The target is a putative acetyltransferase from Actinomycetes.

Target sequence: MTGLEVRPAQETDRTSVRRVVEAAFGEEGERVADLVEALHAARRVQLSLVAEVDGAVAGHVQLNHSWVDAREALVDVLVLSPLSVAPAHQRSGLGTTLVATALAAARESGAPAVFLEGAPGYYGARGFGRASEHGFERPSVRIPDPAFQVALLPAHEAWMTGRLVYCDPFWAHDCVGLRDPLLAELEERLG

Starting minibinder sequence: MRRLREHYEALTEAVENGELTKKEFAQLMLSILYAFERAGIPPDLSDEELDEIYNIIYEELYGRY

This is the structural model for those sequences.
Amino acid sequence: MTGLEVRPAQETDRTSVRRVVEAAFGEEGERVADLVEALHAARRVQLSLVAEVDGAVAGHVQLNHSWVDAREALVDVLVLSPLSVAPAHQRSGLGTTLVATALAAARESGAPAVFLEGAPGYYGARGFGRASEHGFERPSVRIPDPAFQVALLPAHEAWMTGRLVYCDPFWAHDCVGLRDPLLAELEERLG
Amino acid sequence: MRRLREHYEALTEAVENGELTKKEFAQLMLSILYAFERAGIPPDLSDEELDEIYNIIYEELYGRY
């Protein structure tokens, strides 16, 4: 397919972005789409990109402002969330292109780091690594260490370590880490 | 007491046999891993095996690309 274009999202893309997010996240789609709207309303969105295939929005990625609570200062950082690719276009390289484009834009913006919660293998192949190996602490125990990842950018300095603090909409929409619907039953059985 | 590896092997076999979906595997393994972590029981799986499990968990329960 030669009709791929990645570009900044515009206000006229909002309905299409919601549709792609909802389709990509299935049962969680409505909550994640509401998070996207809440991040915009809170003015936390630093970058929003869409991927068009043959003129139709087929993918979306967003970088959102958050912090690392370092000993020296509160450090402005970015969180990549969500990354969404329409089901018909999944596993076609769109996600790779969106992530690469987002990281390039983050670098140009002077951000020291981009964080995410996600599949270790997917993001490990795309410029991310375990954030704990660089002195960062996860914002919640519900984010397993292998899923807590960072891409360090040229503006990063060694003193910039500490706990990642997600901006409020992530918490208000219950989008930090994964909930465990079976935990109580399993704890009883594990004794 | 059943070990984490025993859970991993049984659930993997169940998926291979069509008795569980990948999503069900993800839900069960996430719960088991959290239970072991809260109990302070070190996992008896390699880093590679754990990464593979979390790849499945996030692909099934978080988002698709």

Every structure and effect described here comes from computational prediction, not measurement.

## Trial 1: Y58F

Y58F, in the binder's third helix, gave a predicted loss against the starting design. The phenylalanine still lay against the target's E117, G118, A119, A147 and L178, but without a hydroxyl it could not hydrogen bond to E117. In this design, covering that carboxylate while removing its partner was probably the cost.

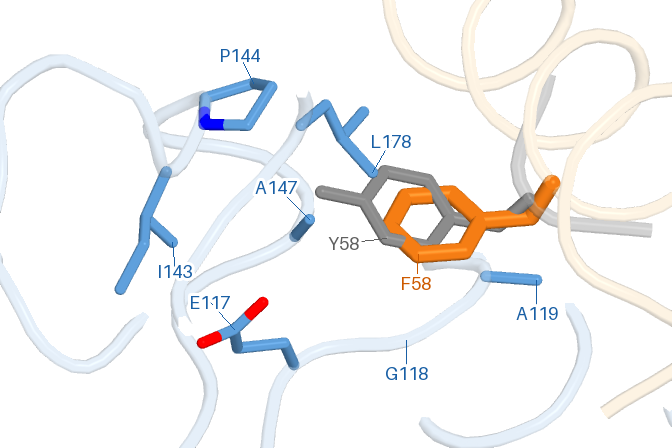
Y58F beside target E117, A119, A147 and L178, with the old side chain gray, the new one orange and target residues blue. Here and below, any dashes link polar atoms that lie close in one sampled model; the text goes by what most predictions agree on, which may be fewer bonds.

## Trial 2: Q27I and Y34R

Together, Q27I and Y34R in helix 2 produced a predicted gain and became the running best. Q27 had only grazed target L182, whereas isoleucine rested against target P181 and R189. R34 kept the tyrosine's hydrogen bond to the target's R142 backbone, added one to its L178 backbone and formed a salt bridge with its D180. Binder R38 also switched from target E187 to D180. Either mutation could account for the gain.

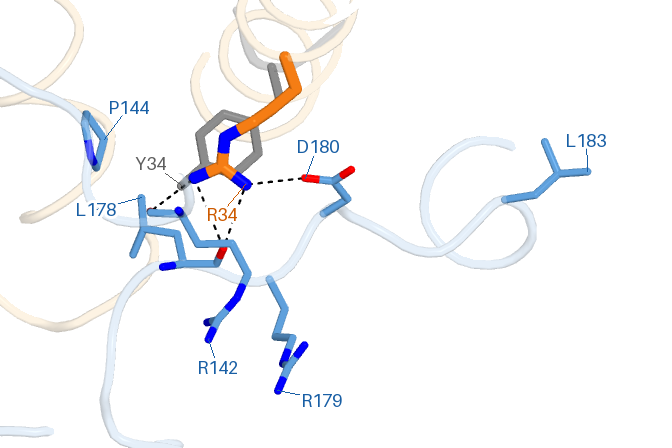
Y34R with target R142, L178, R179 and D180.

## Trial 3: E37I and Y65A

Combining E37I in helix 2 with Y65A at the C-terminus caused a large predicted loss. Isoleucine gave up the salt bridge to target R138 and found no lasting contact. Alanine lost the tyrosine's packing against target L83 and Y122, instead touching target Y123 and hydrogen bonding to it through the backbone. These contacts were apparently a poor exchange.

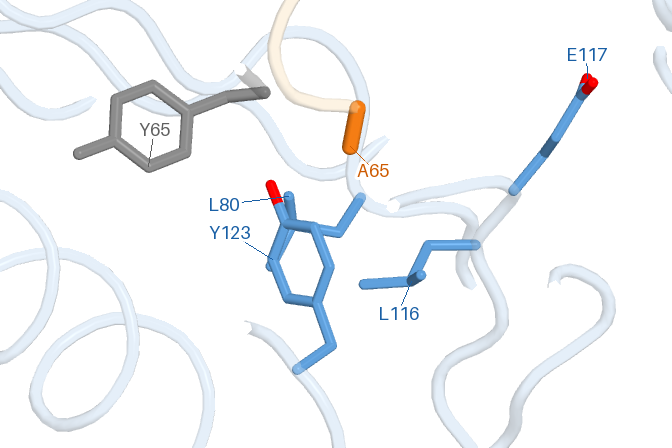
Y65A near target L80, L116 and Y123, with the old binder laid onto the new pose.

## Trial 4: L20D and L50H

L20D, in the loop before helix 2, and L50H, in helix 3, led to a large predicted loss. Both leucines were peripheral: aspartate lost a faint contact with target L190, and histidine brushed target P146 much as leucine had. Binder L28 and D51 also lost some packing, but the contacts hardly explain so large an effect. The leucines may have supported the binder's own fold.

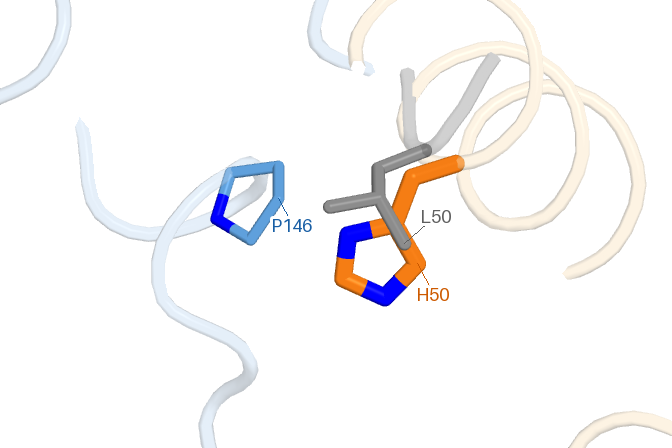
L50H beside target P146.

## Trial 5: K23L and Y62F

With K23L in helix 2 and Y62F in helix 3, the prediction was essentially unchanged, and neither was kept. Replacing the lysine removed a salt bridge to target E27, but also a positive charge close to target R189, so the effects may have cancelled. Phenylalanine leaned on target L178 just as tyrosine had.

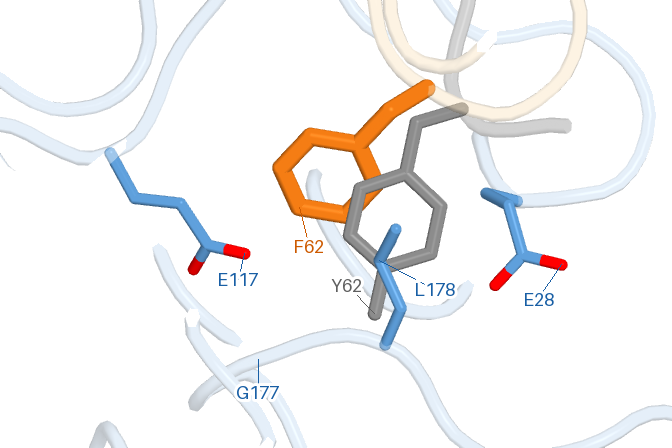
Y62F with target E28, E117, G177 and L178.

## Trial 6: I57L and Y58F

The adjacent helix 3 mutations I57L and Y58F brought a large predicted loss. The binder could no longer be placed reliably, so its new contacts cannot be interpreted. I57 had only skimmed target L178. Reshaping it may have compounded the missing hydrogen bond to target E117, although the background also differed from that of trial 1.

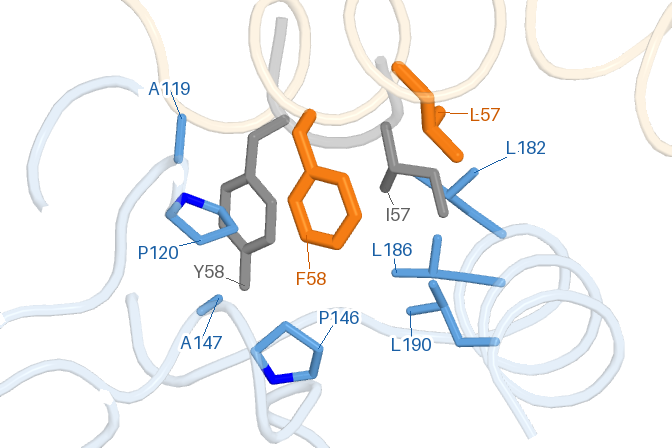
I57L and Y58F, drawn with target A119, P120, P146, A147, L182, L186 and L190.

## Trial 7: L28M

L28M in helix 2 made no appreciable predicted difference, so leucine stayed. Both side chains rested on target L190, suggesting that this contact accepts either a branched or a flexible hydrophobic residue.

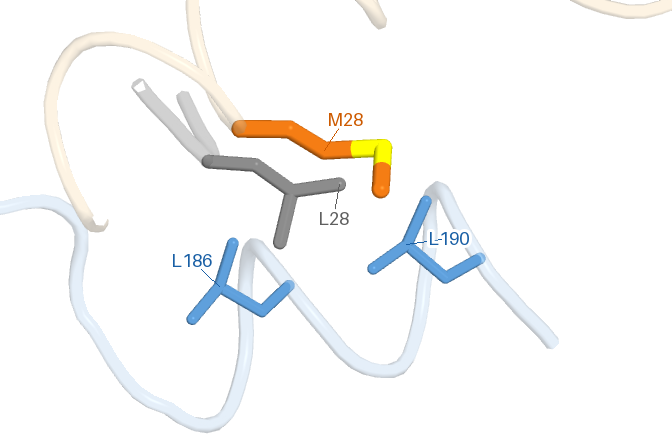
L28M beside target L186 and L190.

## Trial 8: Y58Q

For Y58Q in helix 3, the predicted loss was large. Tyrosine had hydrogen bonded to target E117 and covered the target's G118, A119, P144, A147 and L178; with glutamine, no dependable binding arrangement emerged. Glutamine can donate hydrogen bonds, but it probably offered too little nonpolar surface for this patch.

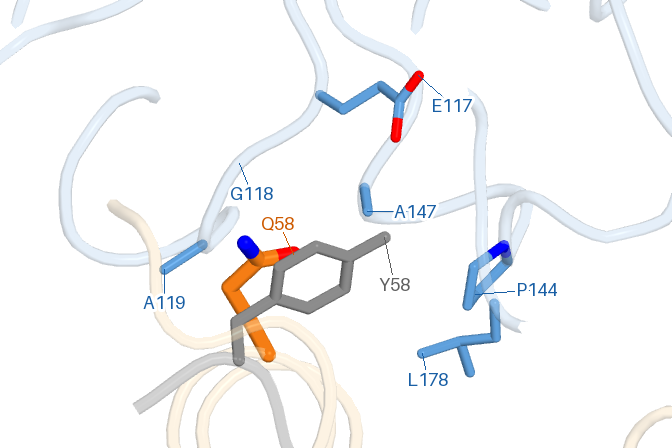
Y58Q with target E117, G118, A119, P144, A147 and L178.

## Trial 9: E37Q and Y62F

Pairing E37Q in helix 2 with Y62F in helix 3 resulted in a predicted loss. Neutral glutamine gave up the salt bridge to target R138 and scarcely reached target V141, while F62 stayed against target L178. Since Y62F had been part of a neutral pair in trial 5, the missing charge is the likelier cause, though it was not tested alone.

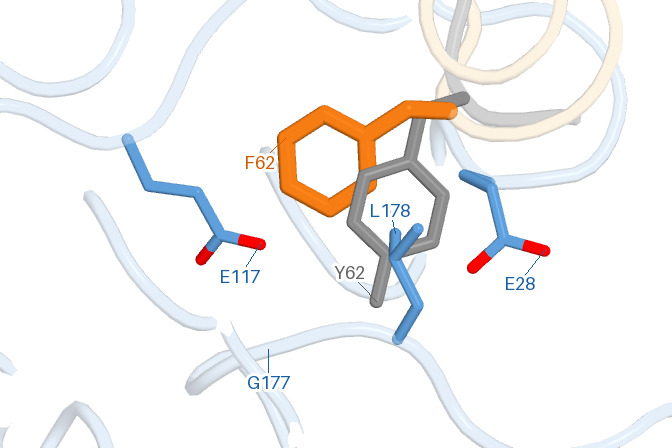
Y62F near target E28, E117, G177 and L178.

## Trial 10: L30A

The helix 2 mutation L30A was enough for a large predicted loss. Leucine had nestled against target L178 and P181, and alanine held neither. Its neighbours suffered too: binder I27 left P181, and binder R34 lost its hydrogen bonds to the target backbone. L30 thus seemed to seat this stretch of helix against the target loop.

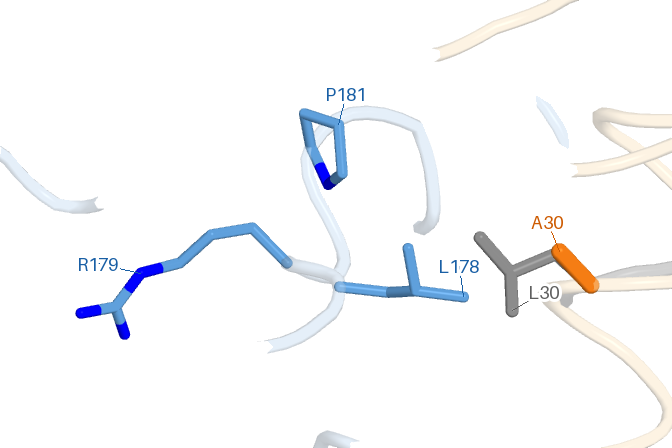
L30A with target L178, R179 and P181.

## Trial 11: N55I and Y65M

N55I in helix 3 and Y65M in the tail came out as a large predicted loss, with the binder's position too uncertain to read. Previously, N55 had hydrogen bonded to the backbone of target G121, and Y65 had sat against target L83 and Y122. Isoleucine's side chain cannot hydrogen bond and methionine has no ring, so either or both could be responsible.

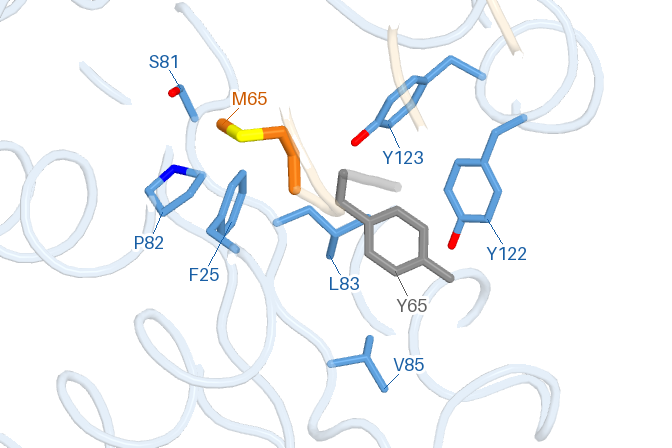
Y65M near target L83, V85 and Y122, with the variant laid onto the earlier design's pose.

## Trial 12: E24K and R34Y

In helix 2, E24K and the reversion R34Y yielded a predicted loss. E24 had lain against target R189, while lysine, sharing arginine's charge, made no stable contact. Tyrosine kept the hydrogen bond to the target's L178 backbone but lost the one to its R142 backbone and the salt bridge with its D180. Binder R38 also let go of D180, although binder S31 gained a hydrogen bond to it. Both mutations plausibly worsened the charge match.

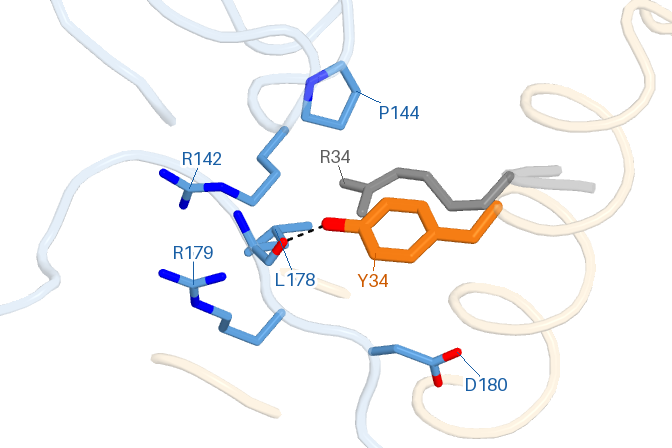
R34Y with target R142, L178, R179 and D180.

## Trial 13: N55S and Y62R

N55S and Y62R, both in helix 3, delivered a predicted gain and were carried into the running best. Serine preserved the hydrogen bond to the backbone of target G121. Arginine still lay along target L178, but also reached the target's F25, hydrogen bonded to its G177 backbone and formed a salt bridge with its E117. Those additions point to R62, although serine's share cannot be separated.

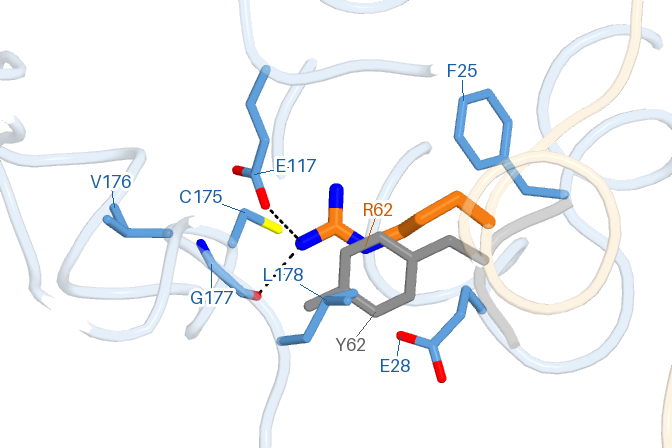
Y62R with target F25, E117, G177 and L178.

## Trial 14: Y58M

Y58M in helix 3 left the prediction about level and was not adopted. Methionine covered target E117, G118, A119 and A147, but lacked the hydrogen bond and the contacts with target P144 and L178. Binder R62 now paired with E117, perhaps making the hydroxyl more dispensable than when phenylalanine was tried, and methionine supplied hydrophobic surface that glutamine lacked. A new hydrogen bond from R62 to the backbone of target C175 may also have compensated.

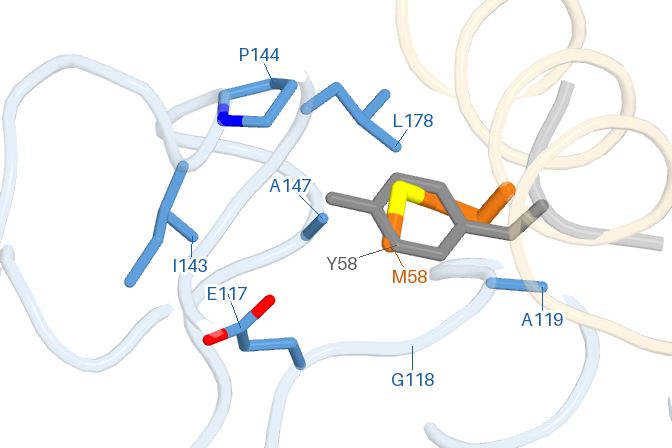
Y58M with target E117, G118, A119 and A147.

## Trial 15: R34E and D51M

Introducing R34E in helix 2 and D51M in helix 3 ended in a predicted loss. Glutamate lost arginine's hydrogen bonds to the target backbone and hardly met target D180, now a like charge. Methionine remained against target P120 but could not keep the salt bridge to target R130. Each mutation broke a charge pair, and both may have contributed.

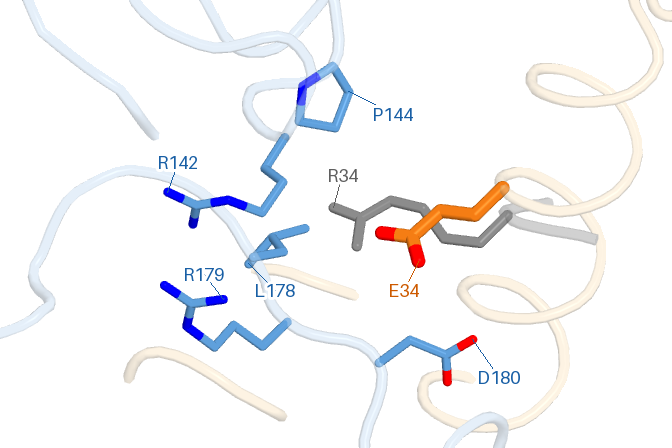
R34E with target R142, L178 and D180.

## Trial 16: R64G

R64G, in the C-terminal tail, gave a predicted gain and became the running best. The hydrogen bond to target A24 ran from backbone to backbone, so it survived the loss of the side chain. Glycine removed a positive charge near target R91, and that relief probably outweighed losing binder Y65's backbone hydrogen bond to R91. Added flexibility may also have helped.

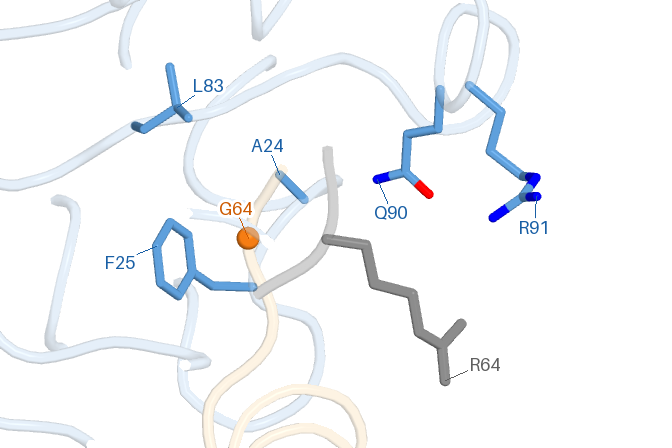
R64G with target A24, F25, Q90 and R91.

## What the predictions favor

The best design overall carried Q27I, Y34R, N55S, Y62R and R64G. It showed a large predicted gain over the start, with a confidently modelled interface.

Final sequence: MRRLREHYEALTEAVENGELTKKEFAILMLSILRAFERAGIPPDLSDEELDEIYSIIYEELRGGY

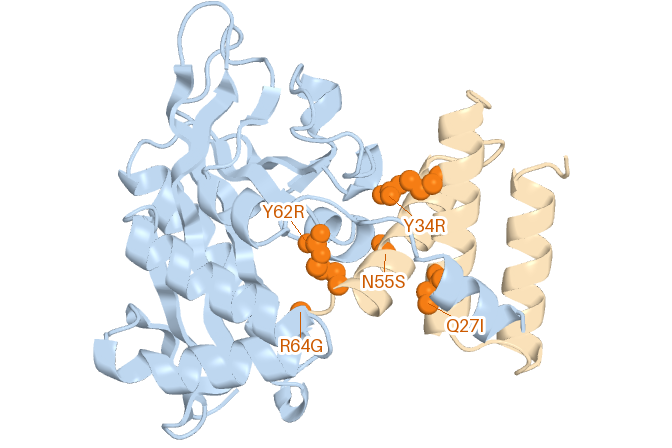
The whole final complex, with the target pale blue, the binder pale orange and side chains that differ from the start as orange spheres.

On helix 2, the predictions favor leucine at binder position 30 against target L178 and P181, supported by isoleucine at 27. Arginine at 34 suits target D180 and the nearby backbone, while acidic residues at binder positions 24, 37 and 51 match target R189, R138 and R130, respectively. These charge preferences rest on paired mutations, and the E37 salt bridge was not evident in the final model.

On helix 3, they favor substantial nonpolar surface at 58 and a polar partner for target E117. Tyrosine supplied both, and methionine sufficed with arginine at 62. A small hydrogen-bonding residue fits at 55, and in the tail, glycine at 64 and probably an aromatic ring at 65.

They argue against trimming binder L30, putting glutamine at 58, leaving target E117 unpaired or placing like charges beside target D180 and R91. Polar replacements for binder L20 and L50 also look risky, however little those leucines touch the target.